Fitting a helical minibinder to the loops of phosphoribosyl-AMP cyclohydrolase

This site on phosphoribosyl-AMP cyclohydrolase posed an awkward chemical problem. It consisted almost entirely of loops, rich in small and polar residues, with scattered charges and little bulky hydrophobic surface. A binder had to cover that exposed backbone while making up for the hydrogen bonds to water that it displaced.

Target sequence: MTRRPSNLDPAIAARLKRDEHGLFPAVAQQYDTGEVLMVGWMDDEALHRTLTTGRCTYWSRSRQEYWVKGETSGHQQWVKSVALDCDGDTVLVKVDQIGAACHTGDRTCFDAGQLPAVVGEPPTPVGAGERQPASGTADAAP

Starting binder: SEEEIRELKRKIAILKKIEAMYEEMLGELYKMIRALEESGDDSPETKKKIAKLEKKDKKVYKAEGKAYKELDKLYERLHAAEAQ

Computed backbone of the complex, before any changes:
Amino acid sequence: MTRRPSNLDPAIAARLKRDEHGLFPAVAQQYDTGEVLMVGWMDDEALHRTLTTGRCTYWSRSRQEYWVKGETSGHQQWVKSVALDCDGDTVLVKVDQIGAACHTGDRTCFDAGQLPAVVGEPPTPVGAGERQPASGTADAAP
Amino acid sequence: SEEEIRELKRKIAILKKIEAMYEEMLGELYKMIRALEESGDDSPETKKKIAKLEKKDKKVYKAEGKAYKELDKLYERLHAAEAQ
Repeated sequence: MTRRPSNLDPAIAARLKRDEHGLFPAVAQQYDTGEVLMVGWMDDEALHRTLTTGRCTYWSRSRQEYWVKGETSGHQQWVKSVALDCDGDTVLVKVDQIGAACHTGDRTCFDAGQLPAVVGEPPTPVGAGERQPASGTADAAP
Repeated sequence: SEEEIRELKRKIAILKKIEAMYEEMLGELYKMIRALEESGDDSPETKKKIAKLEKKDKKVYKAEGKAYKELDKLYERLHAAEAQ
């Protein structure tokens, strides 16, 4: 498998779990509102640049090149924090996203793609003078 | 085939020029919006100008997105053709 050259800190590189192409997903989240903006792909060097430049850097599988969102267009992502998930196979990048993150023109790439899901609710606590429903009849979605 | 590869490269070059044009248009819109936002002018007239520029930015960004999607398809076809 190809290993693209990288300046990533070896201690960080040792924590990463990569797919067969040397890539892992990176979740971009708006640092203050918490909205998930988009998901992109990184290799070791994309992560290195993200950690060291203040600009969120991705790897394009189709173009086989690195890219920085909004470098010319102004739809920039300014890095605020970076974390690995517990298994090291996903990166969370908290960013300040200028304008829309998605080429749909929406703030996030998830705004237009809502799926019909049953809404879950936690069960009502027992002991407040109420009777608990029979087994298997806990709170239902709407 | 080598002819298919040559044609795909030609189409990619054209679309990359179109993409670059959109990138410059977006950059200019960004500068205009930032200038108005940093002016400190909160008048209804200025807010209306910003809203108009944001609408145009959204339209141009959508158009660039179509070019991006077409480029992705062409690159995939090119890589497949080159692997043969």

The structures and the effects of the edits all came from computation, and none was measured by experiment.

The binder's first helix ran past target R63, T72, S73, G74 and I98. Its second reached from target H75 and the loop around H103 to target S62 and R63. Each step was made on, and compared with, the best design so far, called the reference.

1. Y30L with E54K versus the starting reference: predicted stronger. Binder Y30 had rested on target G74 and I98, whereas leucine lay against G74 and H75, and binder Y61 gained a contact with target G105. Position 54 made no lasting contact in either form. The smaller side chain may have let the helix settle better, though the charge reversal could also have contributed. This design became the reference.

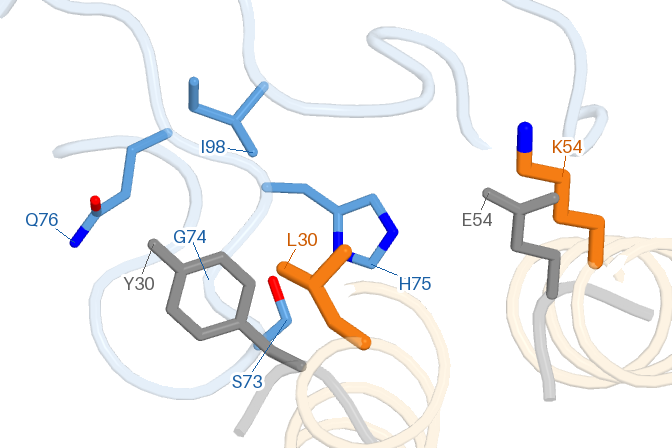
Y30L and E54K with target S73, G74, H75 and I98, showing old side chains in gray, new ones in orange and target residues in blue. In every panel, a dashed line is a polar contact in that particular model; the description keeps to bonds found in a majority of the models.

2. When the binder took on E23N and Y61L, its predicted engagement was severely impaired. No reliable binding arrangement emerged. Binder E23 had touched target T72 and hydrogen-bonded to the S73 backbone. Binder Y61 had nestled among target H75, A100, C102, H103 and G105, bonding to K69 and the A100 backbone. Leucine lacks both ring and hydroxyl, a plausible cause, although shortening residue 23 may also have mattered.

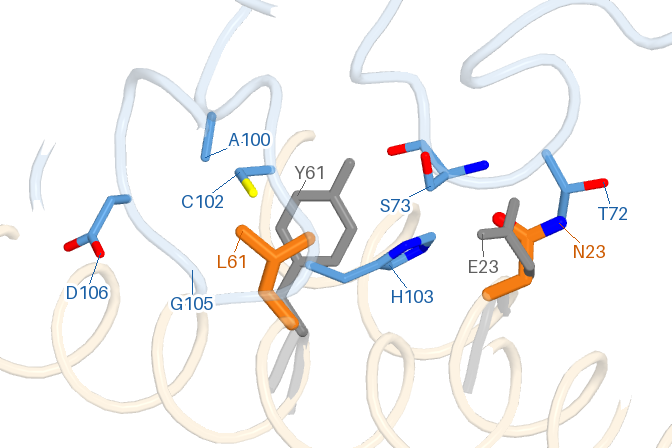
Y61L and E23N, superimposed on the reference pose, with target T72, S73, A100, C102 and H103.

3. Computed against the reference, E19Q with Y75L was negative for binding. The salt bridge from binder E19 to target R63 became a neutral hydrogen bond. Leucine still touched target S62 and R63, as the tyrosine had, but binder H79 lost its bond to the S62 backbone. Either the missing charge or the smaller packing surface could have been responsible.

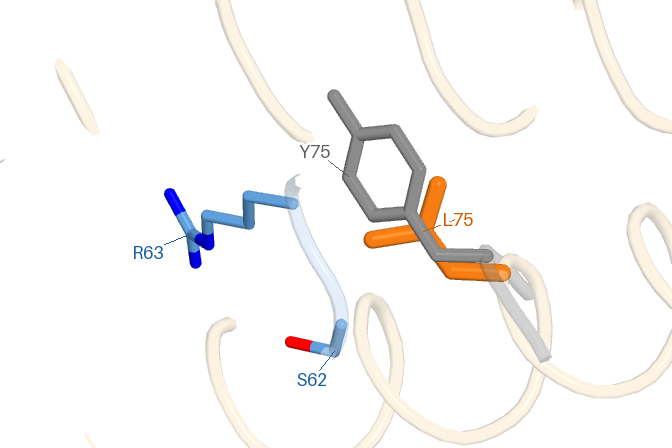
Y75L beside target S62 and R63.

4. D72L with Y75F was predicted to bind far more weakly than the reference. The binder could not be placed with confidence. Its D72 had hydrogen-bonded to target S62, while Y75 lay against S62 and R63. Removing a carboxylate and a hydroxyl together probably left too greasy a face opposite this polar loop.

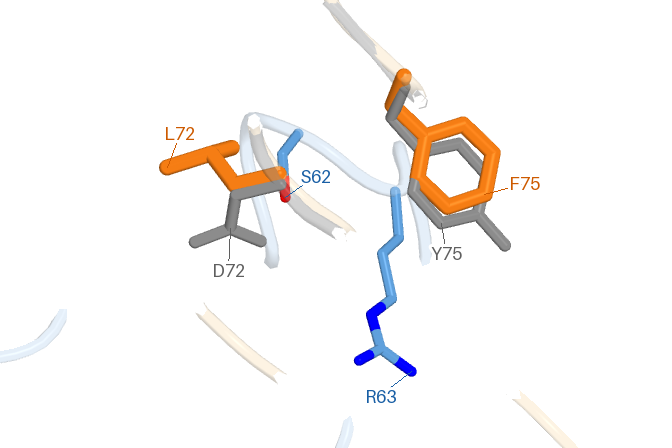
Y75F and D72L, overlaid on the reference pose, beside target S62 and R63.

5. With G65T and Y75E, the binder's engagement was expected to be greatly impaired. The model gave no dependable complex. Binder G65 had only grazed target H103, so threonine added bulk near that loop, while glutamate replaced the aromatic ring lying on target S62 and R63. This pair alone could not distinguish crowding from lost packing.

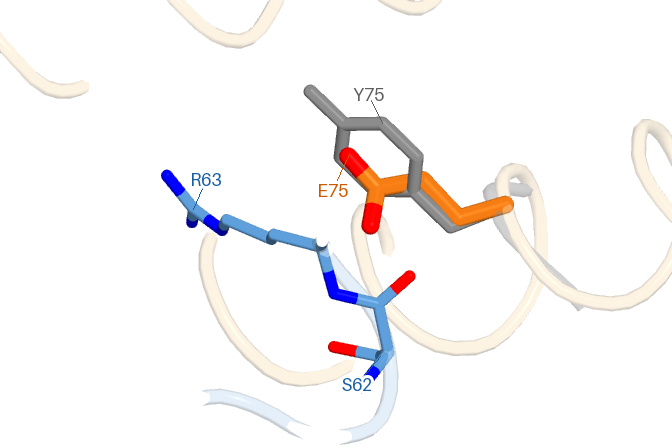
Y75E, placed on the reference pose, with target S62 and R63.

6. The computed outcome of L30T with H79R was flat for binding. Threonine kept leucine's contact with target G74 and exchanged the one with H75 for a hydrogen bond to the S73 backbone. Arginine, like histidine, bonded to the backbone of target S62, and also leaned on that residue. Both positions seemed to accept a polar partner for backbone, unless their effects cancelled. The reference stayed.

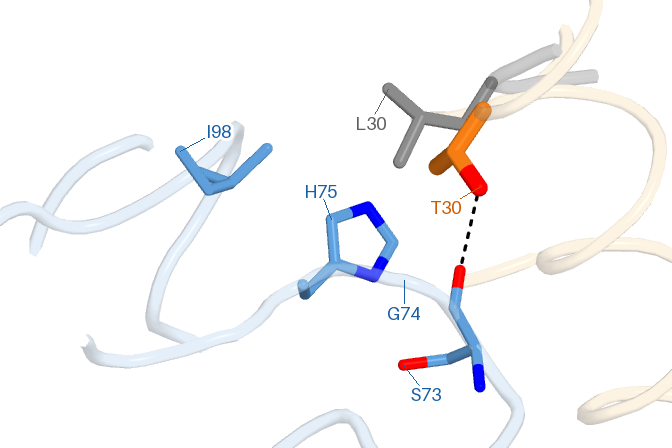
L30T near target S73, G74, H75 and I98.

7. G65T with H79Q versus the reference: predicted weaker. Threonine bonded to the backbone of target H103, and glutamine reached the backbone of target R61 as well as S62. Binder E23 and Y61 also gained contacts, but binder L26 and D57 let go of target H75, and binder K58 left target G105. The new bonds may have come at the price of a poorer fit nearby.

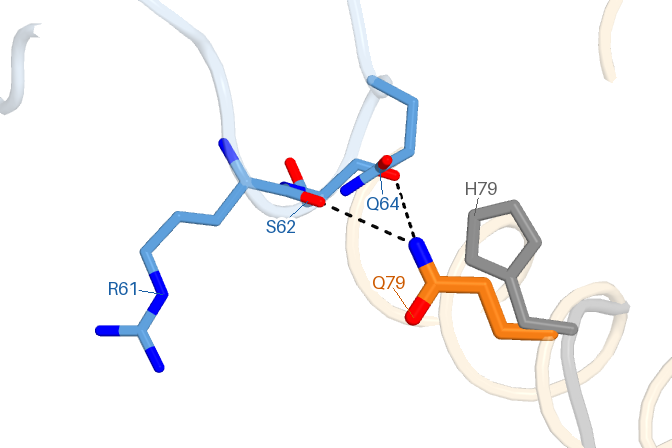
H79Q with target R61, S62 and Q64.

8. Once the binder carried Y75E and H79Q, its modelled engagement was badly impaired. Glutamate still lay on target S62 and R63, and glutamine again bonded to the R61 and S62 backbone, so the contacts did not explain the loss. Both pairs containing Y75E fared worse than G65T with H79Q, which suggested that a carboxylate was a poor substitute for the ring, even beside an arginine.

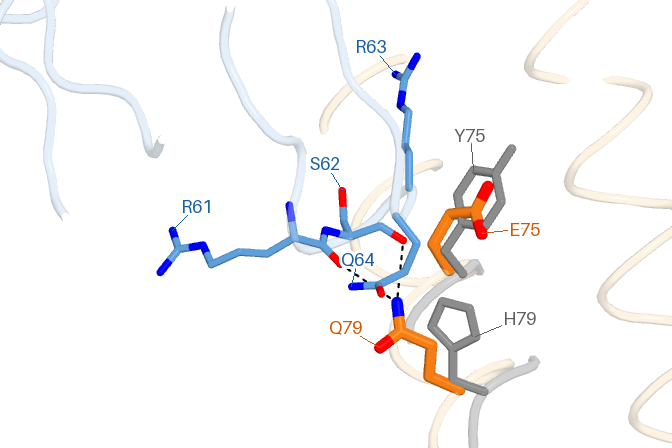
H79Q and Y75E alongside target R61, S62, R63 and Q64.

9. Computed against the reference, G27V with K62D was strongly negative for binding. No convincing placement was found. Binder G27 had skimmed target T72 and S73, and binder K62 had brushed target H103 and T104. A branched valine may have obstructed a close approach, or aspartate may have been unwelcome near the loop bearing target D106.

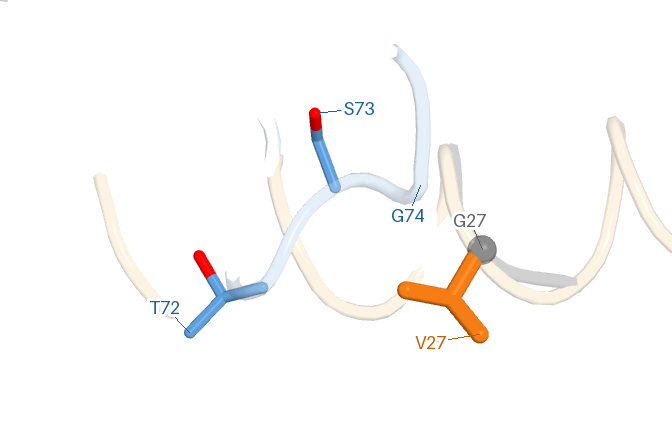
G27V next to target T72, S73 and G74.

10. G27Y with D72S came out far weaker than the reference in predicted binding. The binder's position was again uncertain. Tyrosine put a large ring where glycine had just reached target T72 and S73, and serine shortened the side chain that had bonded to target S62. Both replacements of binder G27 were consistent with a shortage of room, though neither was tested alone.

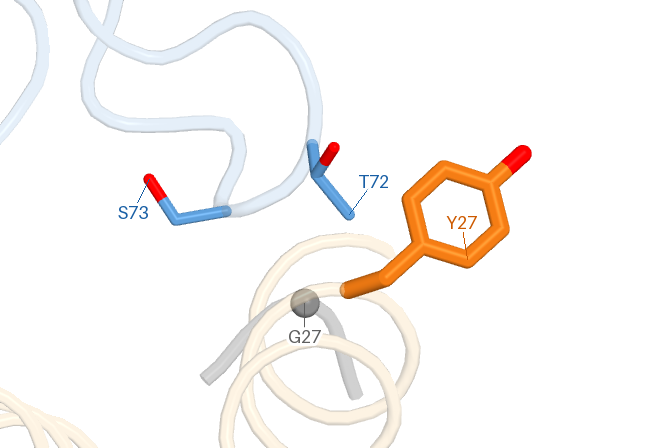
G27Y next to target T72 and S73.

11. When the binder took on L26F and Y61T, its expected engagement fell sharply. The prediction settled on no trustworthy geometry. Binder L26 had fitted against target S73 and H75, where phenylalanine may have been too bulky. Threonine could hardly have spanned the tyrosine's contacts from target K69 to the H103 loop, echoing the leucine in step 2.

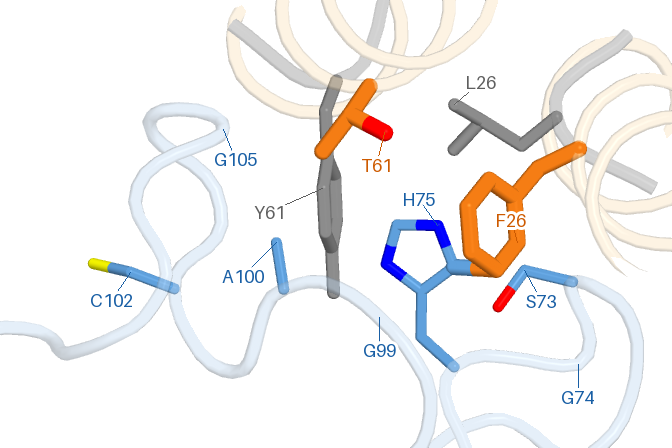
Y61T and L26F among target S73, H75, A100, C102 and G105.

12. The computed outcome of L30Y with H79Y was negative for binding. The restored Y30 kept target G74 but left H75 for I98, while binder L26 lost target H75 and binder Y61 lost target G105. This largely reversed the contact changes of step 1. However, binder Y79 also traded the backbone bond to target S62 for packing on Q64, so either tyrosine could have been costly.

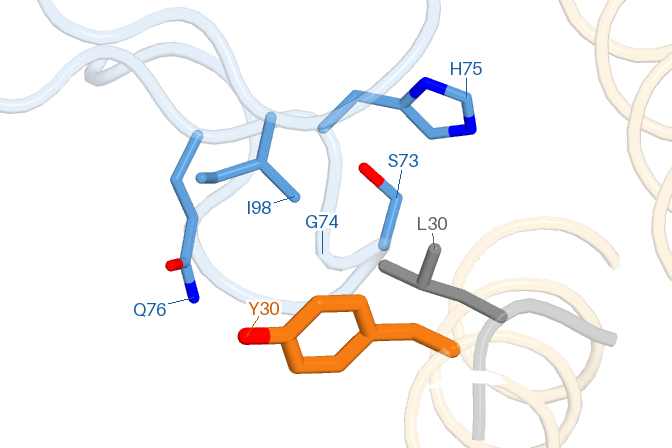
L30Y near target S73, G74, H75 and I98.

13. A20N with Y68S versus the reference: predicted stronger. Binder Y68 had lain on target R63 and H103, whereas serine bonded to R63 through its own backbone. Binder L71 now packed against target R63, binder D72 formed a salt bridge with it, and binder E76 met target S62. Removing the ring plausibly let the arginine settle along the helix, although binder N20, newly grazing target T72, could have helped. Both edits were carried forward.

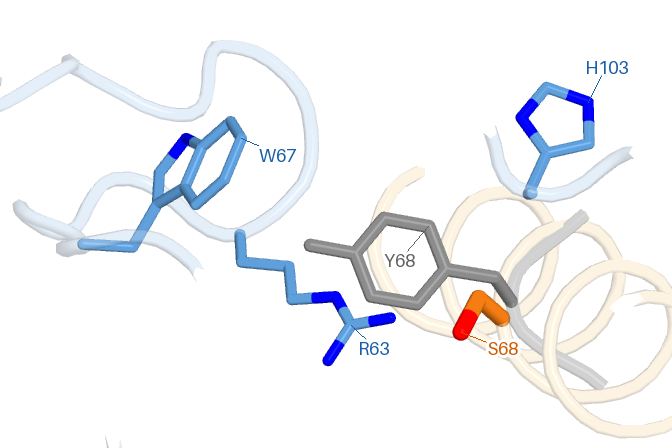
Y68S with target R63, W67 and H103.

14. With L26A and Y75L, the binder's predicted engagement was heavily impaired relative to the new reference. Alanine lost target H75 and scarcely reached S73, while leucine at 75 kept target R63 but lost S62. Despite some new contacts elsewhere, the bonds from binder E23 to target S73 and from binder S68 to target R63 disappeared. Trimming both side chains probably loosened two patches at once.

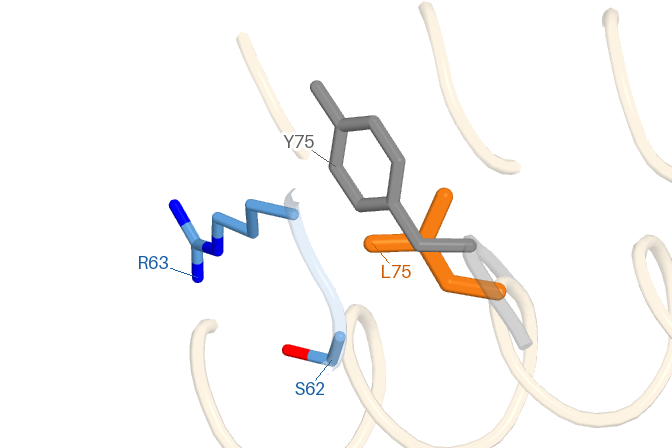
Y75L against target S62 and R63.

15. Computed against the reference, D57E with E64D was positive for binding. The longer E57 kept the hydrogen bond to target H75. The shorter D64 bonded to target H103, which E64 had done at the start but no longer did steadily. Binder K62 gained a backbone-to-backbone bond with target H103, while binder E23 lost its bond to target S73. With charge unchanged, better-matched reach was the likely explanation, and this became the reference.

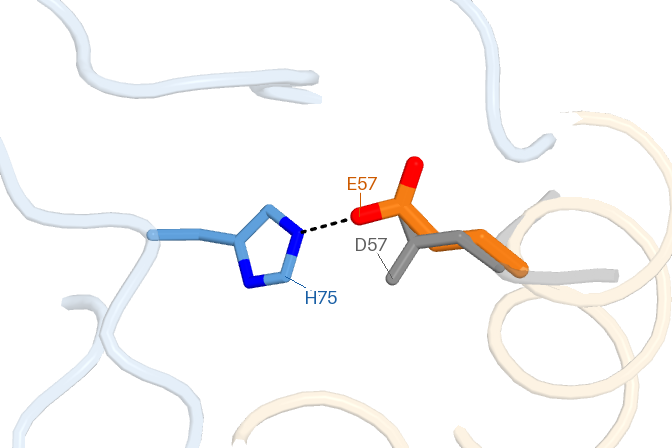
D57E beside target H75.

16. Once the binder carried D72R and Y75F, its modelled engagement was severely impaired. Arginine still touched target S62 but lost aspartate's hydrogen bond to it and the salt bridge to R63. Phenylalanine kept the ring on target R63 and also touched S62, yet binder S68 and L71 both released R63. Repulsion between the arginines seemed likely, though the missing hydroxyl could not be excluded.

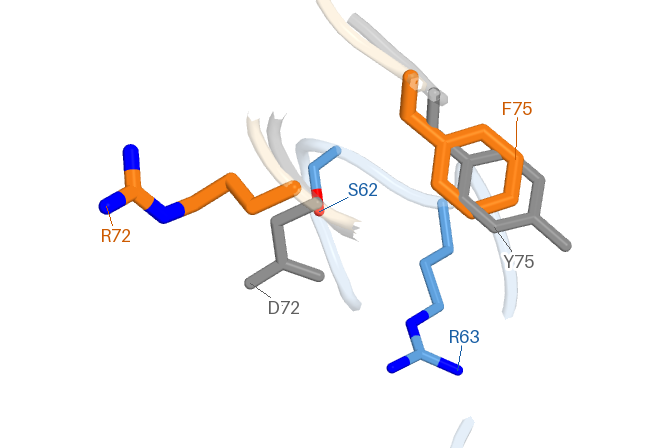
Y75F and D72R facing target S62 and R63.

17. E57N with K58H was predicted to bind far more weakly than the reference. Asparagine lost glutamate's bond to target H75. Binder K58 had lain on target G105 and formed a salt bridge with D106, whereas histidine merely brushed T104. Binder L26 and R34 also lost target H75 and I98, respectively. The shorter, largely neutral side chains apparently lacked the reach or charge to hold this patch.

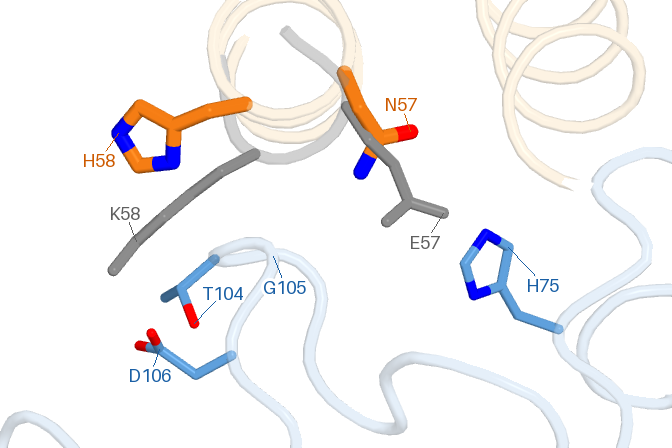
K58H and E57N with target H75, T104, G105 and D106.

18. The computed outcome of E57R with K58R was strongly negative for binding. No well-defined complex resulted. Arginine at 58 retained the charge that had paired with target D106, so suspicion fell more on reversing the charge opposite target H75, although the bulk of two adjacent arginines may also have interfered.

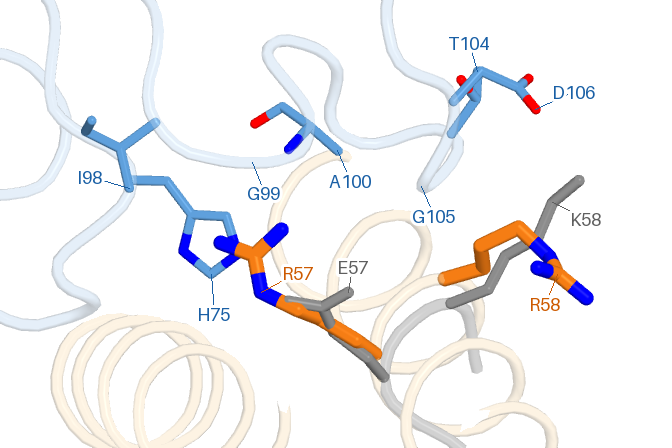
K58R and E57R, superimposed on the reference pose, with target H75, I98, G105 and D106.

The best design was the one from step 15, which carried A20N, Y30L, E54K, D57E, E64D and Y68S. It had a confidently modelled interface and was predicted to bind far better than the start.

Final binder: SEEEIRELKRKIAILKKIENMYEEMLGELLKMIRALEESGDDSPETKKKIAKLKKKEKKVYKADGKASKELDKLYERLHAAEAQ

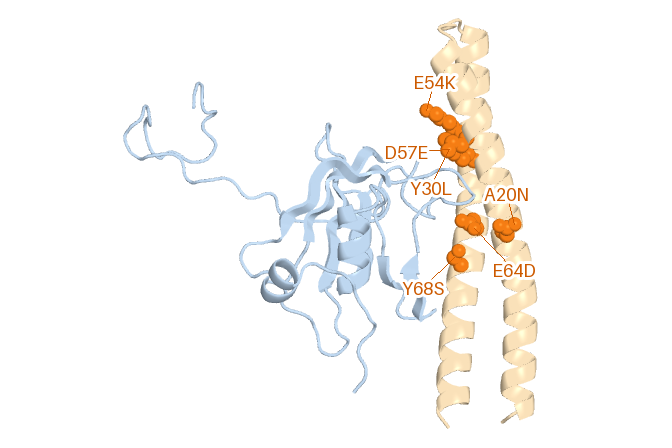
The whole final complex, with the target in pale blue, the binder in pale orange and side chains that differ from the start as orange spheres.

Because the edits came in pairs, preferences at single positions remained inferences. At the centre, the predictions favored a tyrosine at binder position 61, packed among target H75 and the H103 loop and bonded to target K69. Around it they favored charged side chains of suitable length: binder E57 for target H75, binder K58 for target D106 and binder D64 for target H103. On the first helix, leucines at 26 and 30 suited the target stretch from S73 to H75, with glycine at 27 apparently leaving room and threonine tolerated at 30.

At target S62 and R63, the predictions favored acids at binder positions 19 and 72, a small residue at 68, packing from L71 and Y75, and a backbone hydrogen-bond partner such as histidine or arginine at 79. They disfavored designs that added bulk at 27, replaced the tyrosine at 61 or 75, or put positive charge at 57 or 72. Extra hydrogen bonds alone did not ensure better predicted binding.